The target was the 3-phenylpropionate/cinnamic acid dioxygenase ferredoxin subunit from Shigella flexneri.

Target sequence: MNRIYACPVADVPEGEALRIDTSPVIALFNVGGEFYAINDRCSHGNASMSEGYLEDDATVECPLHAASFCLKTGKALCLPATDPLTTYPVHVEGGDIFIDLPEAQP

Starting antibody Fv, numbered sequentially along each chain: VH: EVQLVQSGAEVKKPGESLKISCKGSGYTKTNTYIGWVRQMPGKGLEWMGMISLNSGTTRYSPSFQGQVTISADKSITTAYLQWSSLKASDTAMYYCARQSKRRSEPGYGPWGQGTLVTVSS VL: DIVMTQTPLSSPVTLGQPASISCRSSQSLVDYRGNRYLSWLQQRPGQPPRLLIYKGSKRASGVPDRFSGSGAGTDFTLKISRVEAEDVGVYYCMQLLGYPHTFGGGTKVEIK

Predicted complex (target, then binder):
Amino acid sequence: MNRIYACPVADVPEGEALRIDTSPVIALFNVGGEFYAINDRCSHGNASMSEGYLEDDATVECPLHAASFCLKTGKALCLPATDPLTTYPVHVEGGDIFIDLPEAQP
Amino acid sequence: EVQLVQSGAEVKKPGESLKISCKGSGYTKTNTYIGWVRQMPGKGLEWMGMISLNSGTTRYSPSFQGQVTISADKSITTAYLQWSSLKASDTAMYYCARQSKRRSEPGYGPWGQGTLVTVSS
Amino acid sequence: DIVMTQTPLSSPVTLGQPASISCRSSQSLVDYRGNRYLSWLQQRPGQPPRLLIYKGSKRASGVPDRFSGSGAGTDFTLKISRVEAEDVGVYYCMQLLGYPHTFGGGTKVEIK
């Protein structure tokens, strides 16, 4: 795991999402002051999760197919999605956000 | 207070191009969808598509795919609807409306005041 | 596409009396957590649409409490408890679950 700089805290206000163009591409969410990072690519289809609809309970809905995922666990919460999304540890240090990403692997 | 202000009425001839605008103000969050809705004279409402102001990502109704282009300039919180070649059947009122990306917030409100487009030979 | 069927097409109502508008969808508009992706819009003569009700029953800011929304699954109702002159216009239901988003055909409310 490599700790990668994502963005300043100010770039992701509460209730917002930001796409981080790392490898893999990350969707970063702020829900109630807590930050969550998931793979930006929807496991159900080729959609950007940072464009998804956000719920107050840290659930995100895929913008294309109404599939919902838990931001804490990546678990698929309803059909049509069945495969989870990968989640990544998020660290806030001072006014900055960092994400733990795996080494480049197939 | 969030407000959407649309560009003024247009009178055009068939074959002409047109780009109309929808400018937002009062946003505390700029990451939102703007939807476009057509209302033909004396008819109901038709969803044309939408755009994410932040990313420029679009989605079109199948009925309008390839018929119009939806675009945005997030630096001025403005969405656009554009035709490369107008037809008389494009005569209608065109509305924009805000769709929040947060499900606890209302969707498709507020609405712009509308832009009347008249296409006649 | 999710088809929205709205009845009646016209609702002439005596001032001060209730009105009721029905909207039926071709598939459920309720998600796994119970969210209802149905909105009601009001369009007064010569004006843009205005959001009245969202998520099936929640009133938008500034909407009087004489407007109420109810229903679940595929059947939804907008009620106006006491119609006032300013309530004249066309009312639309709109679903926000599927793409394309779709509207009912509208119900014209008028004073008889």
């Amino acid at each position: 795991m490599n700790r990668i700089y994502a963005c300043p805290v100010a770039d992701v206000p509460e209730g917002e999402a930001l796409r981080i163009d790392t490898s893999p591409v990350i969707a970063l969410f702020n829900v109630g002051g807590e930050f969550y990072a998931i793979n930006d690519r929807c496991s159900h289809g080729n959609a950007s999760m940072s464009e998804g609809y956000l719920e107050d309970d840290a659930t995100v809905e895929c913008p294309l197919h109404a599939a919902s995922f838990c931001l804490k666990t990546g678990k698929a919460l309803c059909l049509p999605a069945t495969d989870p999304l990968t989640t990544y540890p998020v660290h806030v240090e001072g006014g900055d956000i960092f994400i733990d990403l795996p080494e480049a692997q197939p | 207070e969030v407000q959407l202000v649309q560009s003024g009425a247009e009178v055009k001839k068939p074959g002409e191009s047109l780009k109309i605008s929808c400018k937002g103000s009062g946003y505390t969050k700029t990451n939102t969808y703007i939807g476009w809705v057509r209302q033909m004279p004396g008819k109901g409402l038709e969803w044309m598509g939408m755009i994410s102001l932040n990313s420029g990502t679009t989605r079109y109704s199948p009925s309008f795919q390839g018929q119009v282009t939806i675009s945005a300039d997030k630096s001025i919180t403005t969405a656009y609807l554009q035709w490369s070649s107008l037809k008389a059947s494009d005569t209608a009122m065109y509305y924009c409306a805000r769709q929040s990306k947060r499900r606890s917030e209302p969707g498709y409100g507020p609405w712009g005041q509308g832009t009347l487009v008249t296409v006649s030979s | 596409d999710i088809v929205m069927t709205q009845t009646p097409l016209s609702s002439p109502v005596t001032l001060g009396q209730p009105a009721s508008i029905s909207c039926r969808s071709s598939q459920s508009l309720v998600d796994y957590r119970g969210n209802r992706y149905l909105s009601w819009l009001q369009q007064r003569p010569g004006q843009p649409p205005r959001l009245l009700i969202y998520k099936g029953s929640k009133r938008a800011s500034g909407v009087p409490d004489r407007f109420s929304g109810s229903g679940a699954g595929t059947d939804f109702t907008l009620k106006i408890s006491r119609v006032e002159a300013e309530d004249v216009g066309v009312y639309y239901c709109m679903q926000l679950l599927g793409y394309p988003h779709t509207f009912g055909g509208g119900t014209k409310v008028e004073i008889k």

Nothing here was measured; every structure and outcome is a prediction.

Step 1 swapped heavy lysine 29 to serine, light glycine 56 to alanine and light tyrosine 99 to phenylalanine. The lysine had touched target Glu14 and Glu16, the tyrosine had hydrogen-bonded to target Tyr53, and the glycine had no stable contact. Next to the starting baseline, this variant was predicted to bind worse. Heavy Ser29 hydrogen-bonded to target Glu16, while light Phe99 only grazed target Leu64. Losing the tyrosine hydroxyl or the lysine charge may have hurt.

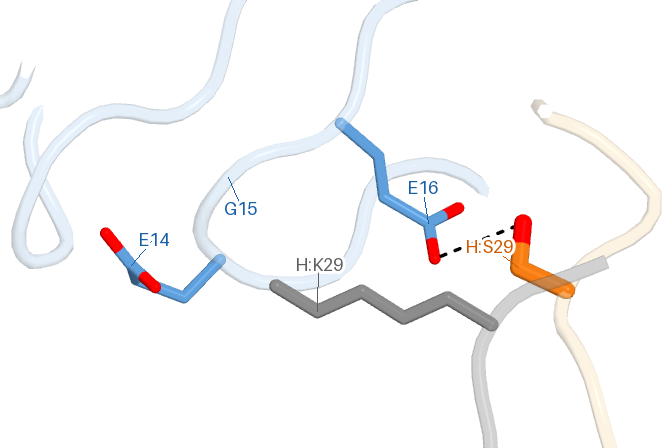
Heavy lysine 29 (gray) to serine (orange), with target Glu14, Gly15 and Glu16 (blue). Dashes in these pictures mark polar contacts in a single prediction; the discussion ignores those that don't recur across predictions.

Step 2 swapped heavy arginine 59 to tyrosine, heavy lysine 101 to asparagine and light leucine 97 to tryptophan. The arginine had touched target Pro63 and Leu64, the lysine had salt-bridged to target Glu51 and paired backbones with Leu54, and the leucine had no regular partner. With these swaps, the binder's modelled grip was far worse. No reliable pose emerged, leaving lost charge and added bulk as possible causes.

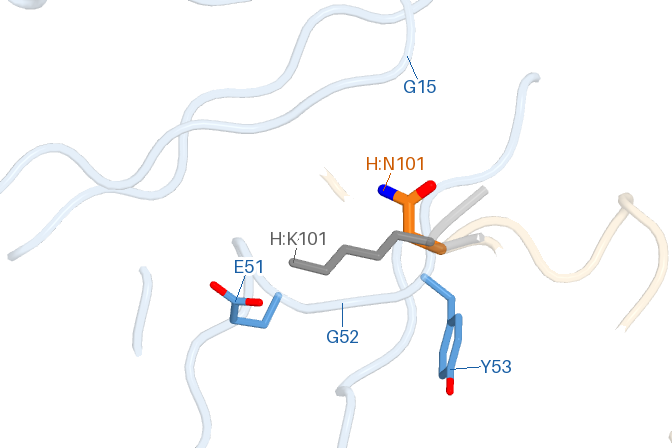
Heavy lysine 101 to asparagine, with target Glu51, Gly52 and Tyr53.

Step 3 swapped heavy arginine 103 to lysine in CDR-H3. The arginine had lain against target Tyr53 and Glu55, paired backbones with Leu54 and salt-bridged to Glu61. As a variant of the baseline, this was a far weaker predicted binder. It could not be placed with confidence. Since the charge was retained, arginine's longer reach or flat guanidinium group probably mattered.

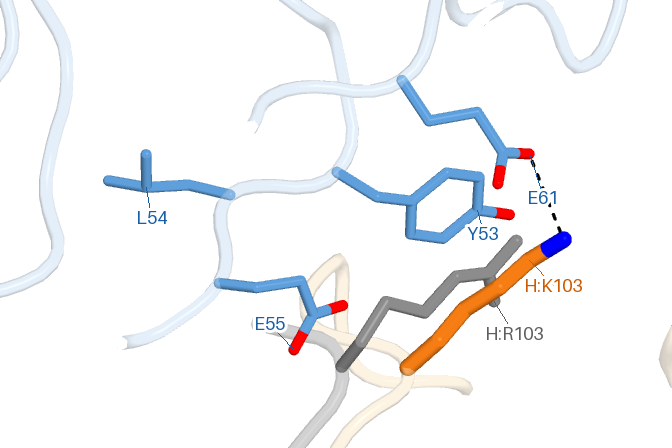
Heavy arginine 103 to lysine, with target Tyr53, Leu54, Glu55 and Glu61.

Step 4 swapped heavy lysine 29 to threonine, heavy lysine 101 to leucine and light aspartate 31 to asparagine. Between them the lysines had engaged target Glu14, Glu16, Glu51 and Leu54; the aspartate had sat near the like charge of target Glu55. Against the baseline, computed binding was worse. Light Asn31 hydrogen-bonded to target Glu55 and Glu61, and heavy Leu101 kept its backbone pairing and met target Tyr53. However, heavy Thr29 lost contact and the pose shifted. Removing two positive charges probably suited this acidic surface poorly.

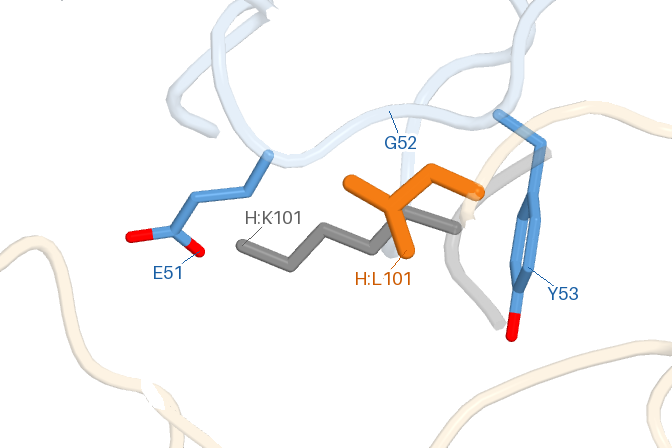
Heavy lysine 101 to leucine, with target Glu51, Gly52 and Tyr53.

Step 5 swapped heavy serine 100 to phenylalanine, heavy lysine 101 to tyrosine and light tyrosine 32 to phenylalanine. The serine had brushed target Tyr53, the lysine had bridged to Glu51, and the tyrosine had rested on target Ser68, Leu77 and Cys78. With these changes, the binder was expected to grip far worse. There was no dependable pose; two adjacent rings may have crowded CDR-H3 while removing a useful charge.

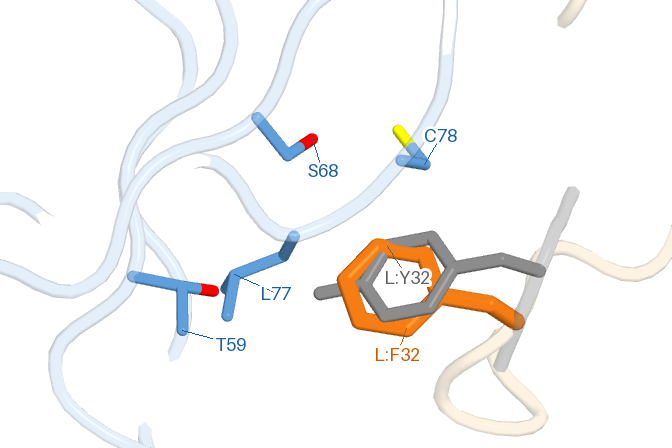
Light tyrosine 32 to phenylalanine, with target Ser68, Leu77 and Cys78.

Step 6 swapped light aspartate 31 to asparagine, light arginine 33 to lysine and light tyrosine 99 to glutamate. On the target, the aspartate had faced Glu55, the arginine had touched Glu55 and bridged to Asp57, and the tyrosine had bonded to Tyr53. This variant was a stronger predicted binder and became the baseline. Light Lys33 kept the bridge and added a hydrogen bond to target Thr59, while light Glu99 skimmed target Tyr53, Pro63 and Leu64. Light Asn31 made no lasting contact but plausibly relieved repulsion, though this step could not apportion credit.

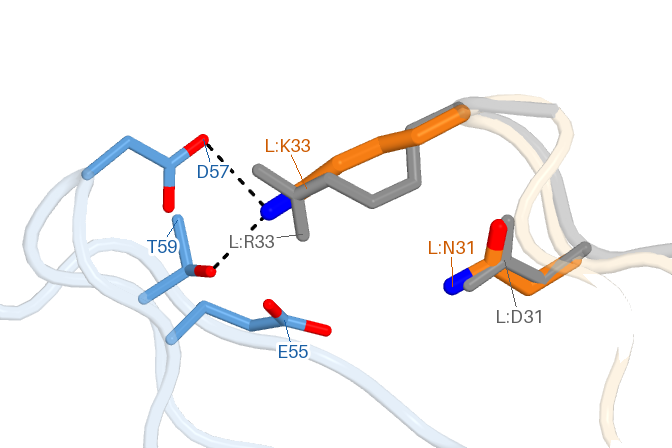
Light arginine 33 to lysine and aspartate 31 to asparagine, with target Glu55, Asp57 and Thr59.

Step 7 swapped heavy arginine 103, the salt-bridge partner of target Glu61, to phenylalanine. Next to the new baseline, the variant was modelled to bind worse. The ring lay against target Tyr53, Glu55 and Glu61, and the backbone bond to Leu54 survived. Packing apparently could not replace the salt bridge.

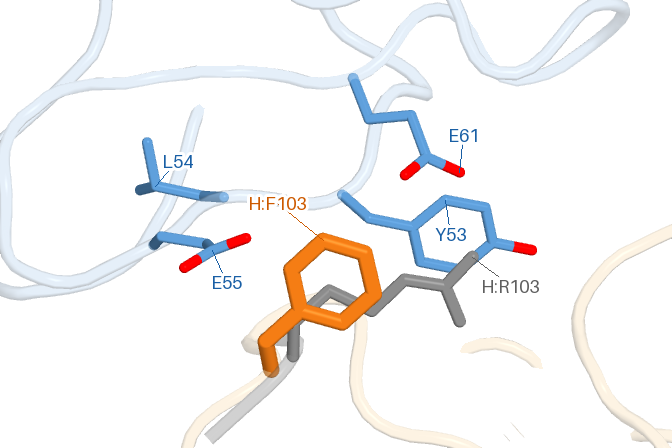
Heavy arginine 103 to phenylalanine, with target Tyr53, Leu54, Glu55 and Glu61.

Step 8 swapped light glutamate 99 to glutamine in CDR-L3, where the acid had lightly touched target Tyr53, Pro63 and Leu64. With glutamine, the predicted grip was worse. It packed against target Pro63 and Leu64 and paired backbones with Pro63, but heavy Arg103 lost its bond to target Leu54, and heavy Ser52 its bond to target Glu51. The local gain may have come at the heavy chain's expense.

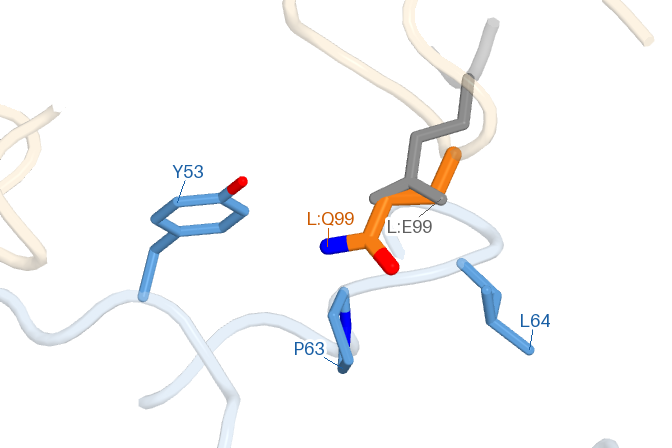
Light glutamate 99 to glutamine, with target Tyr53, Pro63 and Leu64.

Step 9 swapped heavy serine 52 to asparagine, heavy leucine 53 to proline, light leucine 96 to threonine and light glycine 98 to isoleucine. Only the serine had held a steady contact, a hydrogen bond to target Glu51. The variant was computed to be about as effective a binder as the baseline, which stayed. Heavy Asn52 kept that bond and added packing, and light Ile98 brushed target Leu64. Packing lost by heavy Arg59 and Gln99 may have offset this.

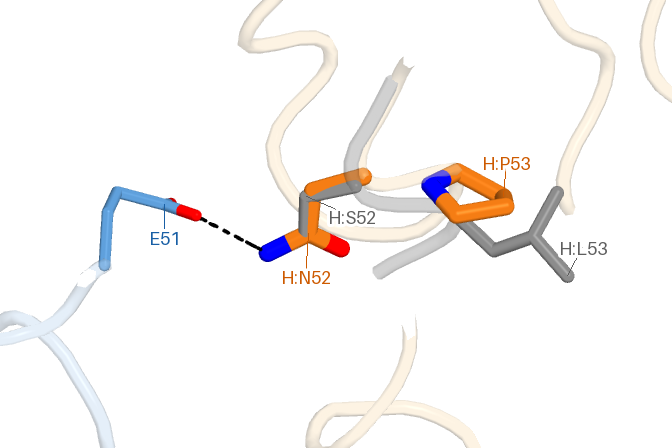
Heavy serine 52 to asparagine and leucine 53 to proline, with target Glu51.

Step 10 swapped heavy serine 52 to asparagine, light leucine 96 to threonine and light glycine 98 to isoleucine, again altering one partner of target Glu51. Beside the baseline, this variant was predicted to bind about equally well and was not kept. Heavy Asn52 behaved as before, and light Ile98 grazed target Leu64 and Ala66. The proline had evidently made little difference.

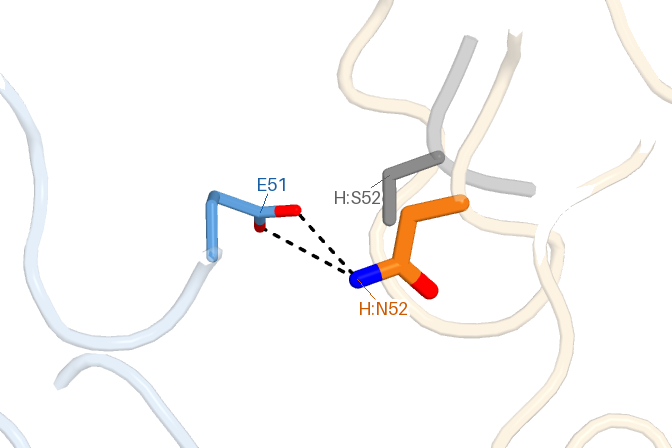
Heavy serine 52 to asparagine, with target Glu51.

Step 11 combined the three swaps of step 10 with heavy glycine 107 to aspartate, at a CDR-H3 position without stable target contact. With all four, the modelled grip was slightly better, and this became the baseline. Heavy Asn52, Thr57 and Arg59 all engaged target Glu51, and light Ile98 skimmed target Leu64, His65 and Ala66. Comparison with step 10 pointed to heavy Asp107, which found no target partner and perhaps acted through loop shape.

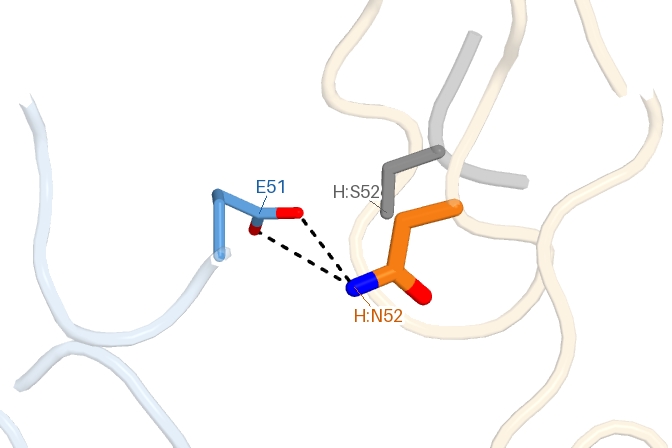
Heavy serine 52 to asparagine, shown beside target Glu51.

Step 12 swapped light arginine 36, a CDR-L1 residue with no consistent target contact, to serine. The result was a binder of about equal predicted strength, and the baseline stood. The serine made no contact either, suggesting that this charge contributed little.

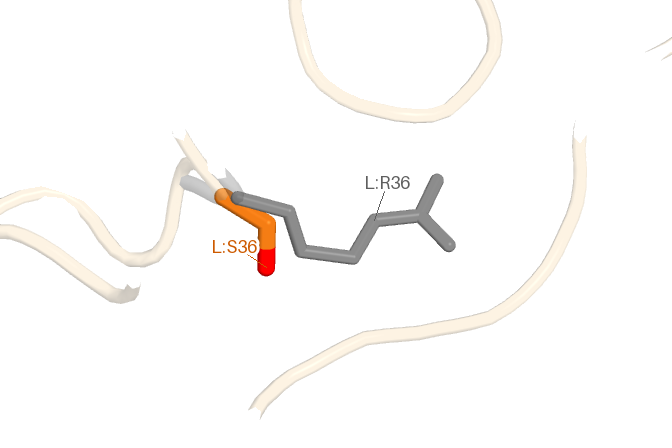
Light arginine 36 to serine, with no target residue near enough to draw.

Step 13 swapped light proline 100 to glutamine in CDR-L3; the proline had no steady partner on the target. Next to the baseline, the variant was predicted to bind better and was carried forward. The glutamine also stayed out of contact. Elsewhere, light Lys33 gained packing against target Glu55 and heavy Asn31 bonded to the backbone of target Ala17, while heavy Arg59 and Lys101 lost salt bridges. These exchanges did not clearly explain the gain; removing proline may have let the loop settle differently.

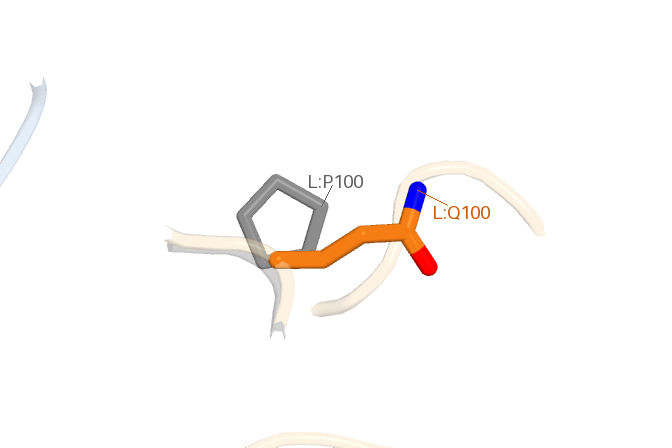
Light proline 100 to glutamine, with no target residue near enough to draw.

Step 14 swapped heavy asparagine 31 to histidine, heavy arginine 59 to leucine and heavy arginine 103 to tyrosine. On the target, the first had touched Glu16 and Ala17, the second Pro63, and the third Tyr53 through Glu55 and Glu61. With these swaps, the computed grip was far worse. Heavy His31 bonded to target Glu16, heavy Leu59 lost contact, and heavy Tyr103 kept only the backbone bond to target Leu54. Steps 3 and 7 made the loss of heavy Arg103 a likely contributor.

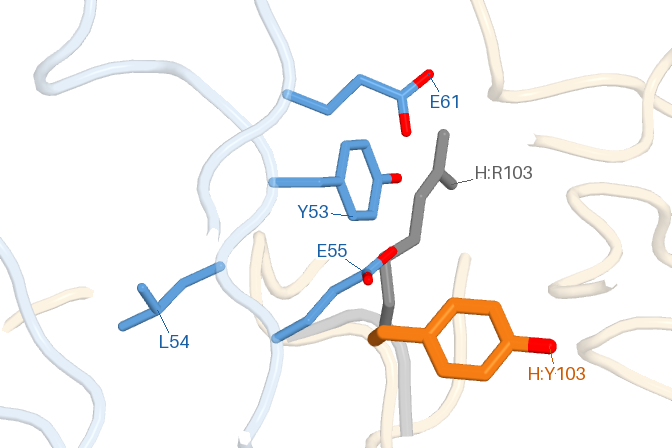
Heavy arginine 103 to tyrosine, with target Tyr53, Leu54, Glu55 and Glu61.

Step 15 swapped heavy arginine 103 to phenylalanine on the current baseline, where the arginine still bridged to target Glu61. This variant was a far weaker predicted binder. The phenylalanine engaged only target Tyr53, and heavy Tyr33 lost its hold on target Glu51 and Tyr53. Unlike in step 7, the bond to target Leu54 also went, which may explain the larger penalty.

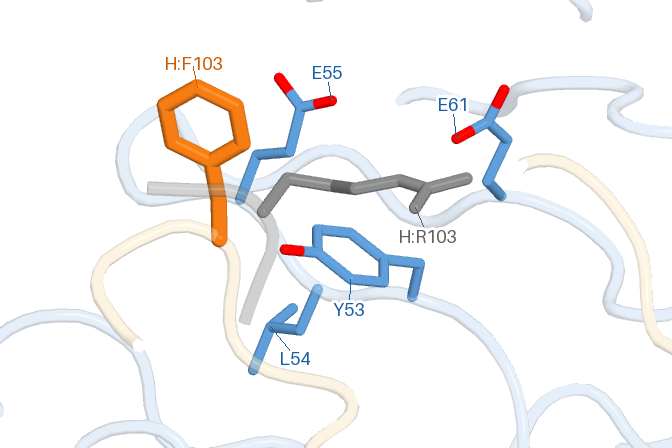
Heavy arginine 103 to phenylalanine, shown beside target Tyr53, Leu54, Glu55 and Glu61.

Step 16 swapped light lysine 33 back to arginine. The lysine had bridged to target Glu55 and Asp57 and hydrogen-bonded to Thr59. Against the baseline, the variant was expected to bind worse. The arginine still touched target Glu55 but bridged only to Asp57 and missed Thr59. Lysine's compact amine seemed to fit better among these three side chains.

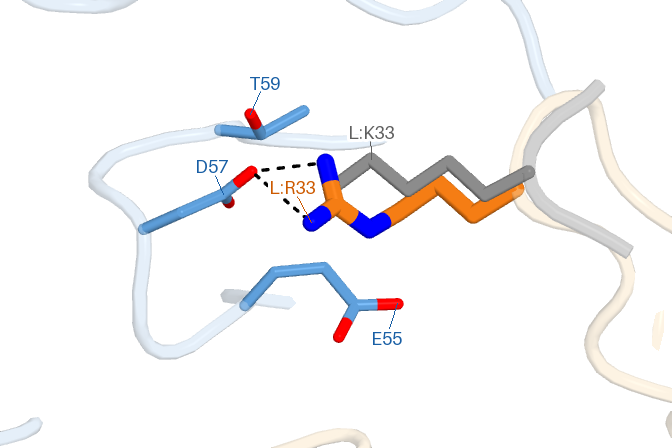
Light lysine 33 to arginine, with target Glu55, Asp57 and Thr59.

The best design was the baseline from step 13, carrying heavy Asn52 and Asp107 with light Asn31, Lys33, Thr96, Ile98, Glu99 and Gln100. It was predicted to bind far better than the start, with moderate confidence in the modelled interface.

Final sequence: VH: EVQLVQSGAEVKKPGESLKISCKGSGYTKTNTYIGWVRQMPGKGLEWMGMINLNSGTTRYSPSFQGQVTISADKSITTAYLQWSSLKASDTAMYYCARQSKRRSEPDYGPWGQGTLVTVSS VL: DIVMTQTPLSSPVTLGQPASISCRSSQSLVNYKGNRYLSWLQQRPGQPPRLLIYKGSKRASGVPDRFSGSGAGTDFTLKISRVEAEDVGVYYCMQTLIEQHTFGGGTKVEIK

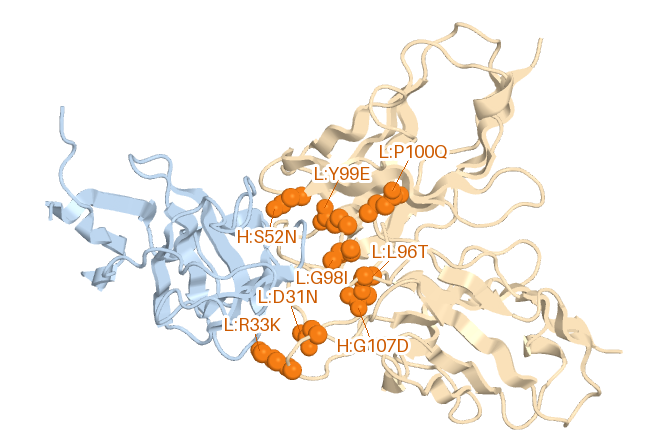
The whole final complex, with the target pale blue, the binder pale orange and side chains that differ from the start as orange spheres.

Overall, the predictions favored precisely placed positive charges along the target's acidic stretch from Glu51 to Glu61. Heavy position 103 called for arginine and light position 33 for lysine, and the two were not interchangeable. Heavy Lys101 and Arg103 paired backbones with target Leu54, while heavy Arg102, never varied, bridged to target Glu14 and Asp56. Around them, hydrogen-bond donors at heavy positions 33, 52, 55 and 57 surrounded target Glu51, and light Tyr32 covered target Ser68, Leu77 and Cys78. In the light chain, the models preferred glutamate to glutamine at 99, where it finally bonded to target Tyr53, and glutamine to proline at 100. They disfavored every replacement tried for heavy Arg103. Less certainly, since these were tested only in combinations, they also argued against an acid at light position 31 and an uncharged residue at heavy position 101.